Student: The target is the enamine deaminase RidA from Paraglaciecola hydrolytica: MLAEGVTFYPHSNPNLPFSTATQVGNIVYLSGQIGDKDGMLSSDMATQAHQVMLNIQAATKATGVTMADIFKCTVMIDDMAQWKAFSDIYITYFDKTTLPARSAFGADGLAMNAMFEVECMAYKAQ

The starting minibinder is: EVILLADEDEPVTYSVDDLIKAIEKSKDYSSYKNDDGNKVYVGLAKIVYKDGSTVNGALAVSKDVAKVFFSDGSVVEKKVDGNTVTLLLDKNQ

A model of the two together, with the target as the first chain:
């Protein structure tokens, strides 16, 4: 019964040990994203910040939701001195009148030595 | 925020020093160092077109490169030439 009532959205890369997302009821739990593109991370902070948000956007499309359906994000930042600069880029992907709830904190040892990892949840009306 | 007066049909040239000064007017402006060791200034941008319509975005600018990030996920990136950068900012966002 534990997997019953859960929708699993498989990752396109079958070698990764996680789904793109899972869904329970009206809540889509998107896996955390880093700012990689084609298996590579830019060394530029603003480019990584942009790409992580694009990767979240791709995950919303794969699960039948949109960026506007995101209501909660958790932001992991390798260097908290980057919090404001990341946030200025991050906020451009949302409507400023309906911003998701958010936690942001410092984290060491993100995958691939990424500068950011962002995990979001979305509401899916059915 | 930085106001970018734009023309969706033609590239517009901007002074990099002026863009940086506009970002710096905030006491708590954002910056980071890129791979070349240049300071990159980051701030919110409002792109204003000739017809009065506006688009929100973000600007990342240094002495060597400028990037404008749009809310639809597109980016315009150009190398700085001297103290100027020339950007074609498409309003389809």
């Amino acid at each position: 019964m534990l997997a019953e009532g859960v929708t699993f959205y498989p990752h396109s890369n079958p070698n990764l040990p996680f789904s793109t997302a899972t869904q329970v009821g009206n809540i889509v739990y998107l896996s955390g994203q880093i700012g990689d593109k084609d298996g590579m991370l830019s060394s530029d902070m603003a480019t990584q910040a942009h790409q992580v948000m694009l990767n979240i956007q791709a995950a919303t499309k794969a699960t039948g939701v949109t960026m506007a359906d995101i209501f909660k994000c958790t932001v992991m930042i390798d260097d908290m001195a980057q919090w404001k600069a990341f946030s200025d880029i991050y906020i451009t992907y949302f409507d400023k009148t309906t911003l998701p709830a958010r936690s942001a904190f410092g984290a060491d040892g993100l995958a691939m030595n990424a500068m950011f990892e962002v995990e979001c949840m979305a509401y899916k009306a059915q | 925020e930085v106001i970018l007066l734009a023309d969706e049909d033609e590239p517009v040239t901007y002074s990099v020093d002026d863009l940086i000064k506009a970002i710096e007017k905030s006491k708590d402006y954002s910056s980071y160092k890129n791979d070349d060791g240049n300071k990159v200034y980051v701030g919110l941008a409002k792109i204003v077109y000739k017809d009065g319509s506006t688009v929100n975005g973000a600007l990342a600018v240094s002495k060597d490169v400028a990037k404008v990030f749009f809310s639809d996920g597109s980016v315009v990136e150009k190398k700085v030439d001297g103290n100027t950068v020339t950007l074609l900012l498409d309003k389809n966002q």

Tutor: Every structure and effect on binding here comes from computational prediction rather than measurement.

Student: What happens with Y32→S, D35→N and L44→D in the binder?

Tutor: This variant is predicted to bind far worse, so the starting design remains the baseline. Binder Y32, on strand 3, lies against target D44, M45 and A46, hydrogen bonding to D44 and the A46 backbone. Binder D35 hydrogen bonds to target S43, and binder L44 rests on target D88. The variant has no reliable placement. Losing the ring or putting an acid beside D88 could each be responsible.

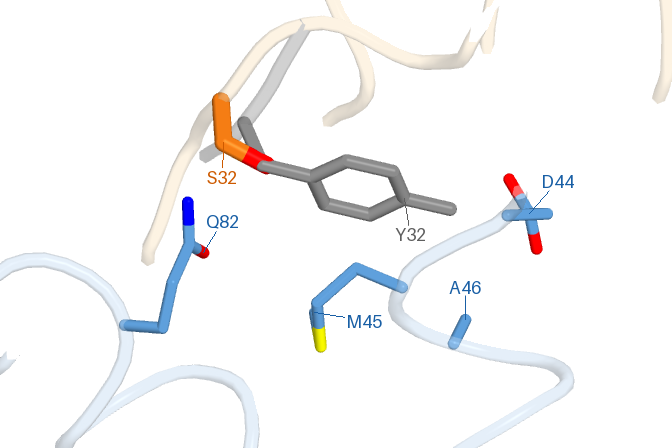
Y32→S overlaid on the earlier pose, with the old side chain gray, the new one orange, and target D44, M45, A46 and Q82 blue. Here and below, any dashes link polar atoms that lie close in one sampled model; the discussion ignores those that don't recur across predictions.

Student: What about K67→Q?

Tutor: It underperforms badly in silico. On binder strand 6, K67 forms a salt bridge with target D44 and a hydrogen bond to T47. Neutral glutamine cannot keep that charge pairing, which may matter in this design, since no convincing complex emerges.

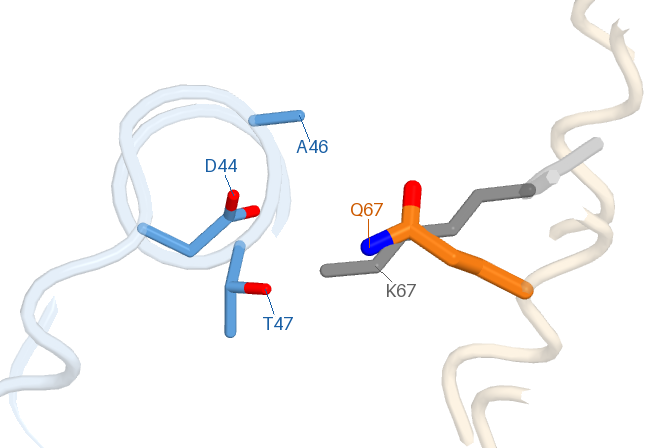
K67→Q near target D44, A46 and T47.

Student: And D28→S?

Tutor: That is expected to reduce affinity sharply. Binder D28 sits in a loop and only grazes target K84, yet with serine the binding arrangement becomes uncertain. Lost charge attraction is possible, but so light a contact hardly explains the effect.

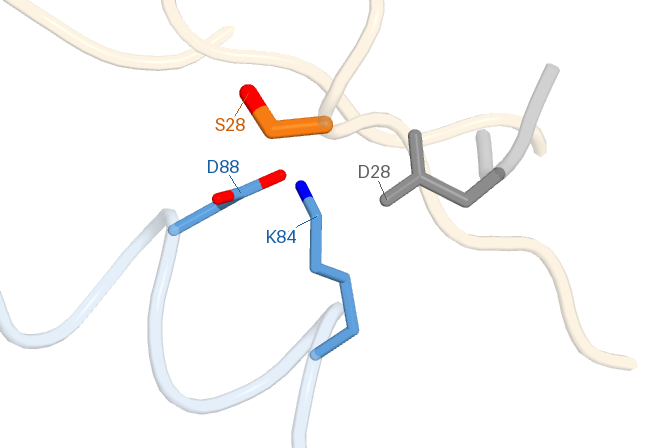
D28→S overlaid on the earlier pose, with target K84 and D88.

Student: How does D72→R fare?

Tutor: It comes out far ahead in the prediction and becomes the baseline. In this binder loop, aspartate brushes target Q57, while arginine brushes T92. The change reverses the charge and lengthens the side chain, but these faint contacts leave the gain unexplained.

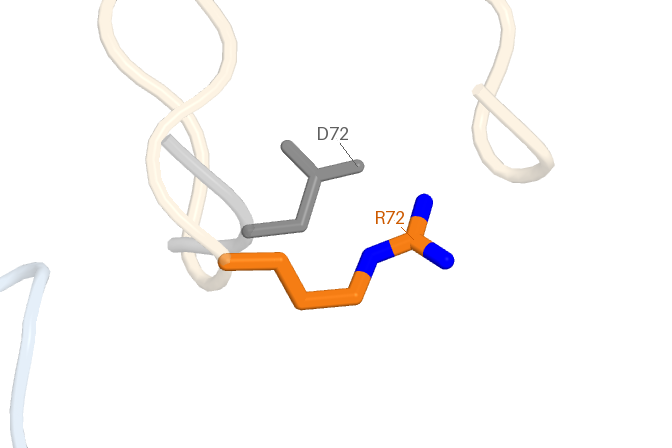
D72→R, with no target residue close enough to be drawn.

Student: What does F69→V do?

Tutor: It is expected to hurt greatly. From binder strand 6, F69 packs against target A46, H50 and I89. Valine is also hydrophobic but probably too short to span those helical residues, and the variant finds no dependable pose.

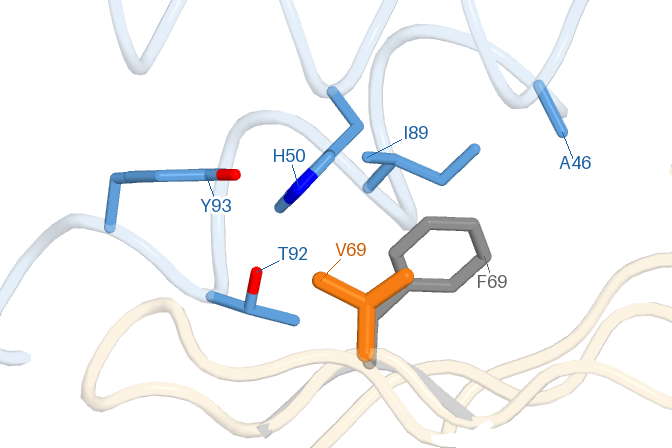
F69→V overlaid on the earlier pose, with target A46, H50, I89, T92 and Y93.

Student: Suppose F70→Y, S74→K and V75→Q come together?

Tutor: The combination is predicted to bind better, and all three changes join the baseline. On binder strand 7, Q75 keeps valine's packing against target H50 and adds a hydrogen bond, as an amide can with histidine. Binder positions 70 and 74, previously without stable contacts, now lightly touch target T92 and H50, respectively. The new bond may contribute, but no single change can take the credit.

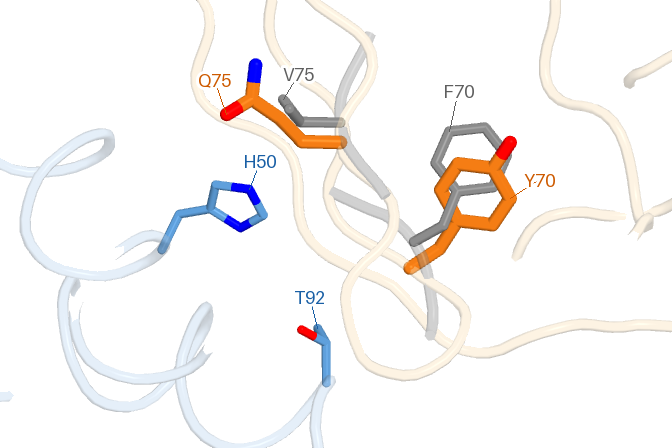
V75→Q and F70→Y beside target H50 and T92.

Student: What about S30→A, K67→Y and R72→N?

Tutor: That variant falls far behind in the prediction. In the baseline, binder S30 on strand 3 nestles against target K84 and A85 and hydrogen bonds to the A85 backbone, while K67 holds target D44 and T47. Binder R72 now makes backbone hydrogen bonds with target Q57 and T92, packs against Y93 and D95, and forms a salt bridge with D95. The changes remove a hydroxyl and two positive charges, and with no trustworthy pose their effects cannot be separated.

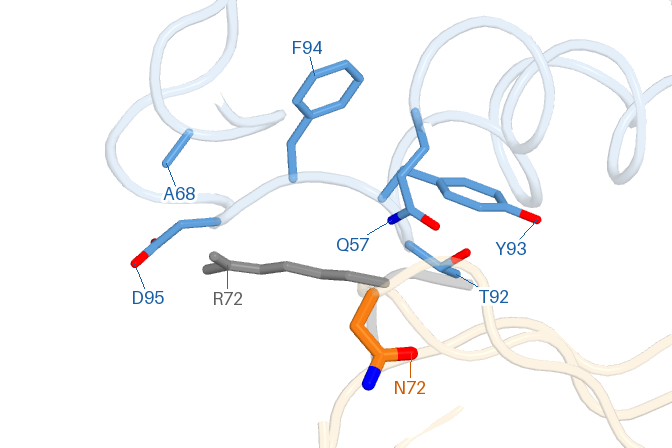
R72→N overlaid on the earlier pose, with target Q57, T92, Y93, F94 and D95.

Student: How about F69→M?

Tutor: It is predicted to bind worse, so phenylalanine stays. Methionine still reaches target I89 but loses A46 and H50, and binder K67 loses its salt bridge to target D44. As with valine, hydrophobicity alone seems insufficient; a broad, rigid ring probably covers this patch better.

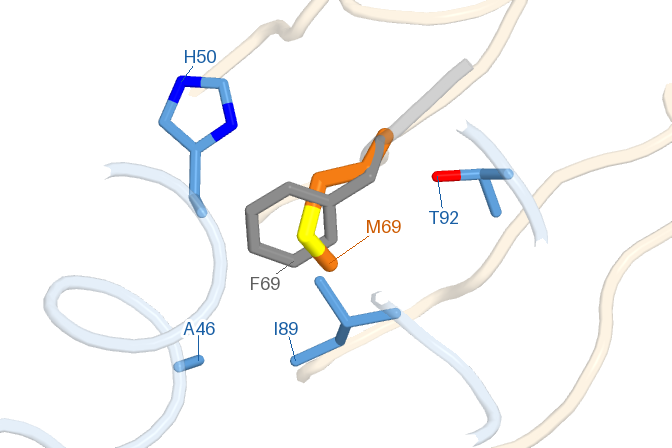
F69→M beside target A46, H50, I89 and T92.

Student: And K25→D, R72→D and Q75→Y?

Tutor: They come out about level in the prediction, and the baseline stands. Binder position 25, in the helix, has no lasting target contact either way. D72 keeps only the backbone bond with target T92, and Y75 packs against target H50 without hydrogen bonding. Elsewhere, binder D28 gains a salt bridge to target K84, while S30 loses its packing on A85. Gains may offset losses, but the arginine's salt bridge appears dispensable in this combination.

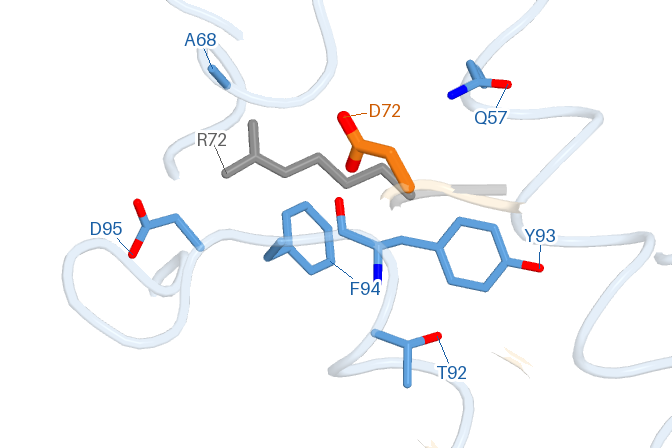
R72→D near target Q57, T92, Y93, F94 and D95.

Student: What does K67→H do?

Tutor: Predicted binding is essentially unchanged, so it is not adopted. The shorter, mostly neutral histidine only skims target D44, A46 and T47, giving up lysine's salt bridge and hydrogen bond. Binder Q75 also loses its bond to target H50. This baseline apparently manages without them.

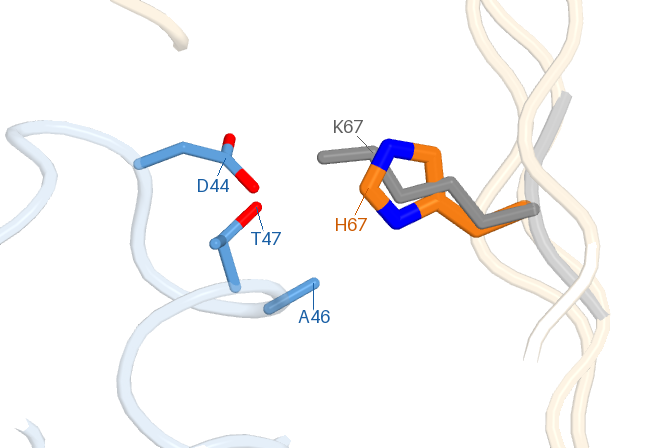
K67→H near target D44, A46 and T47.

Student: What about K67→Q on this baseline?

Tutor: Here it outperforms in silico and is carried forward. Glutamine keeps the hydrogen bond to target T47, though the D44 salt bridge and binder Q75's bond to target H50 both go, so the contacts don't explain the gain. The same change was strongly unfavorable in the starting design. The intervening changes at binder positions 70, 72, 74 and 75 may have reduced the dependence on lysine.

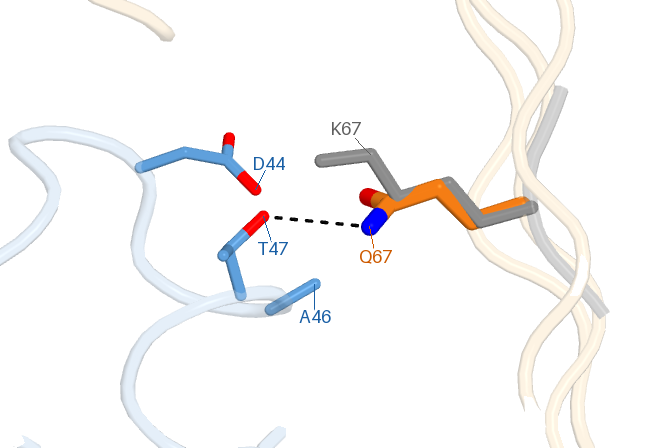
K67→Q with target D44, A46 and T47.

Student: What happens with N34→D, D35→Y and L44→I?

Tutor: They are expected to reduce affinity severely. Binder N34 grazes target D44, D35 hydrogen bonds to target S43, and binder L44, on strand 4, leans on target D88. No credible pose remains. Repulsion between acids, a bulky ring at S43 or isoleucine's different branching could each contribute.

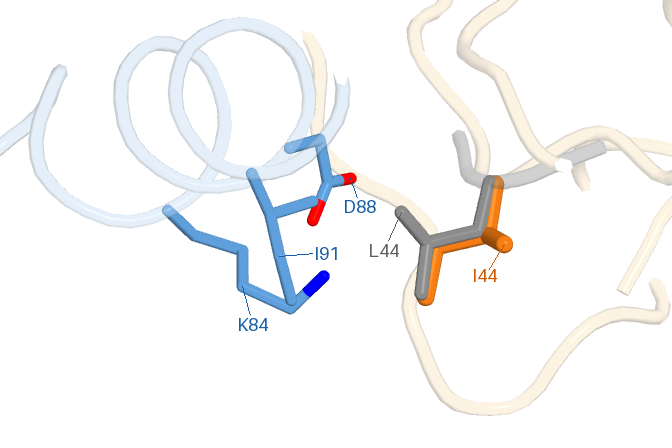
L44→I overlaid on the earlier pose, with target K84, D88 and I91.

Student: And Y32→M, N56→Y and A58→L?

Tutor: This set underperforms by a wide margin in silico. Methionine lacks the ring and hydroxyl that binder Y32 presents to target D44, M45 and A46. On binder strand 5, N56 rests against target K96 and A58 against D88, and both replacements add bulk. Lost bonds or crowding are plausible, but the complex is too uncertain to tell.

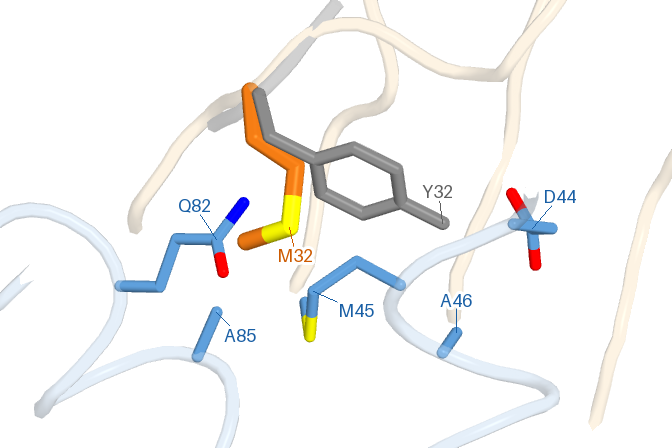
Y32→M overlaid on the earlier pose, with target D44, M45, A46, Q82 and A85.

Student: How do D35→H, Q67→A and F69→N fare?

Tutor: The variant is predicted to bind much worse. Binder H35 touches target S43 without aspartate's hydrogen bond, and A67 loses hold of T47. Binder N69 hydrogen bonds to target Y93 but abandons A46, H50 and I89. Binder A58 gains packing on I89, while Y32 loses its packing on A46 and R72 its bond to Q57. Losing the phenyl ring again fits the earlier results, though it is not isolated here.

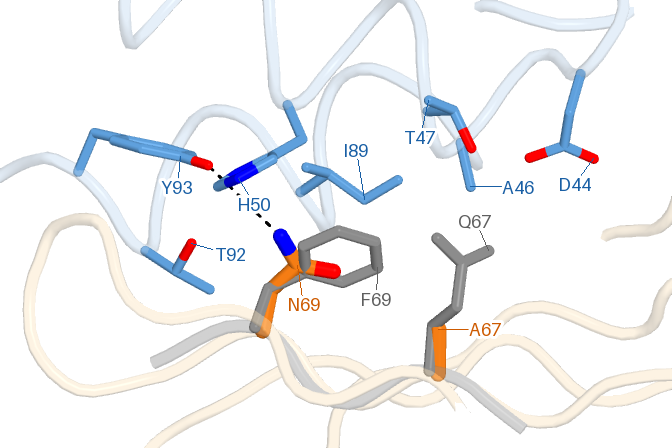
F69→N and Q67→A with target D44, A46, T47, H50, I89, T92 and Y93.

Student: What about S30→M?

Tutor: It is expected to hurt considerably. Binder S30 fits against target K84 and hydrogen bonds to the A85 backbone. Methionine has no hydroxyl and probably needs more room than this spot offers; the prediction settles on no firm pose.

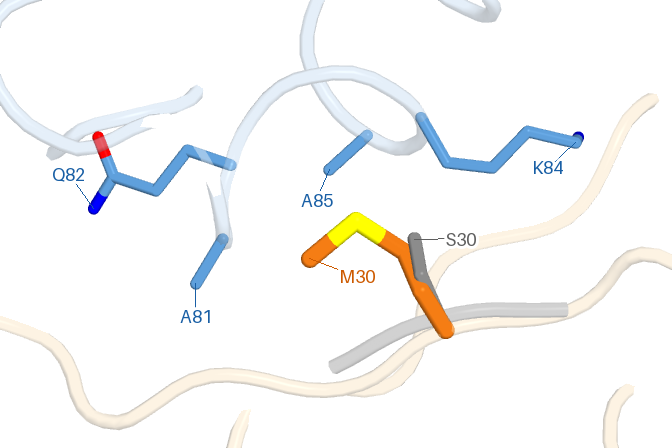
S30→M overlaid on the earlier pose, with target A81, Q82, K84 and A85.

Student: And A58→M?

Tutor: It comes out far behind in the prediction, again without a reliable placement. Binder A58 already touches target D88 with just a methyl group. A longer side chain probably crowds that helix, which would also fit the variant containing leucine here.

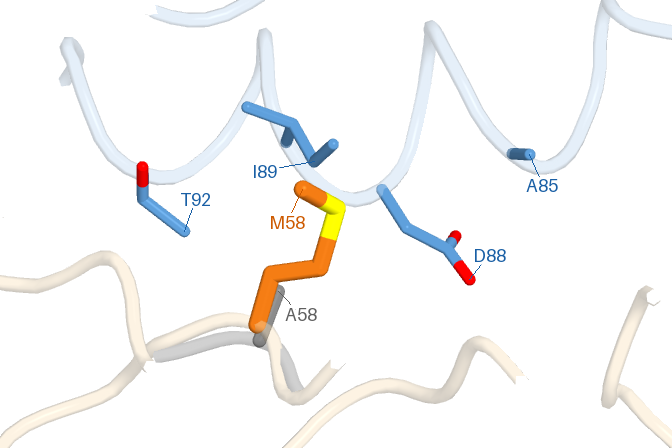
A58→M overlaid on the earlier pose, with target A85, D88, I89 and T92.

Student: Which design is best overall?

Tutor: The one carrying K67→Q, F70→Y, D72→R, S74→K and V75→Q. Its modelled interface is confident, and it is predicted to bind far better than the start: EVILLADEDEPVTYSVDDLIKAIEKSKDYSSYKNDDGNKVYVGLAKIVYKDGSTVNGALAVSKDVAQVFYSRGKQVEKKVDGNTVTLLLDKNQ

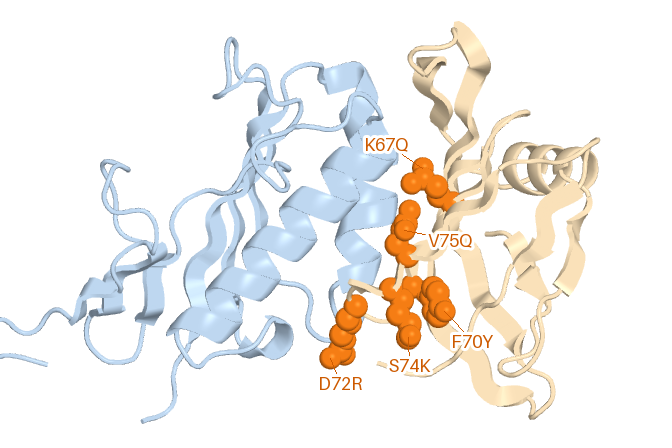
The final complex, with the target pale blue, the binder pale orange and the side chains that differ from the start as orange spheres.

Student: So what does this target want from a binder?

Tutor: The predictions favor phenylalanine at binder position 69, spanning target A46, H50 and I89, and small residues against the target's K84 to D88 stretch: serine at 30 and alanine at 58. They favor keeping binder D28 near target K84. Binder Y32 against target D44 to A46, D35 at S43 and L44 at D88 also look worth keeping, although they were only changed in groups.

Arginine is favored at binder position 72, near target T92 to D95, though one combination tolerates aspartate. Glutamine at 75, facing target H50, is favored as a package with Y70 and K74. Glutamine at 67, bonding to target T47, is favored only in the design already carrying those changes.

The predictions argue against removing the ring at 69, adding bulk at 30 or 58, and assuming that a faint contact is safe to change.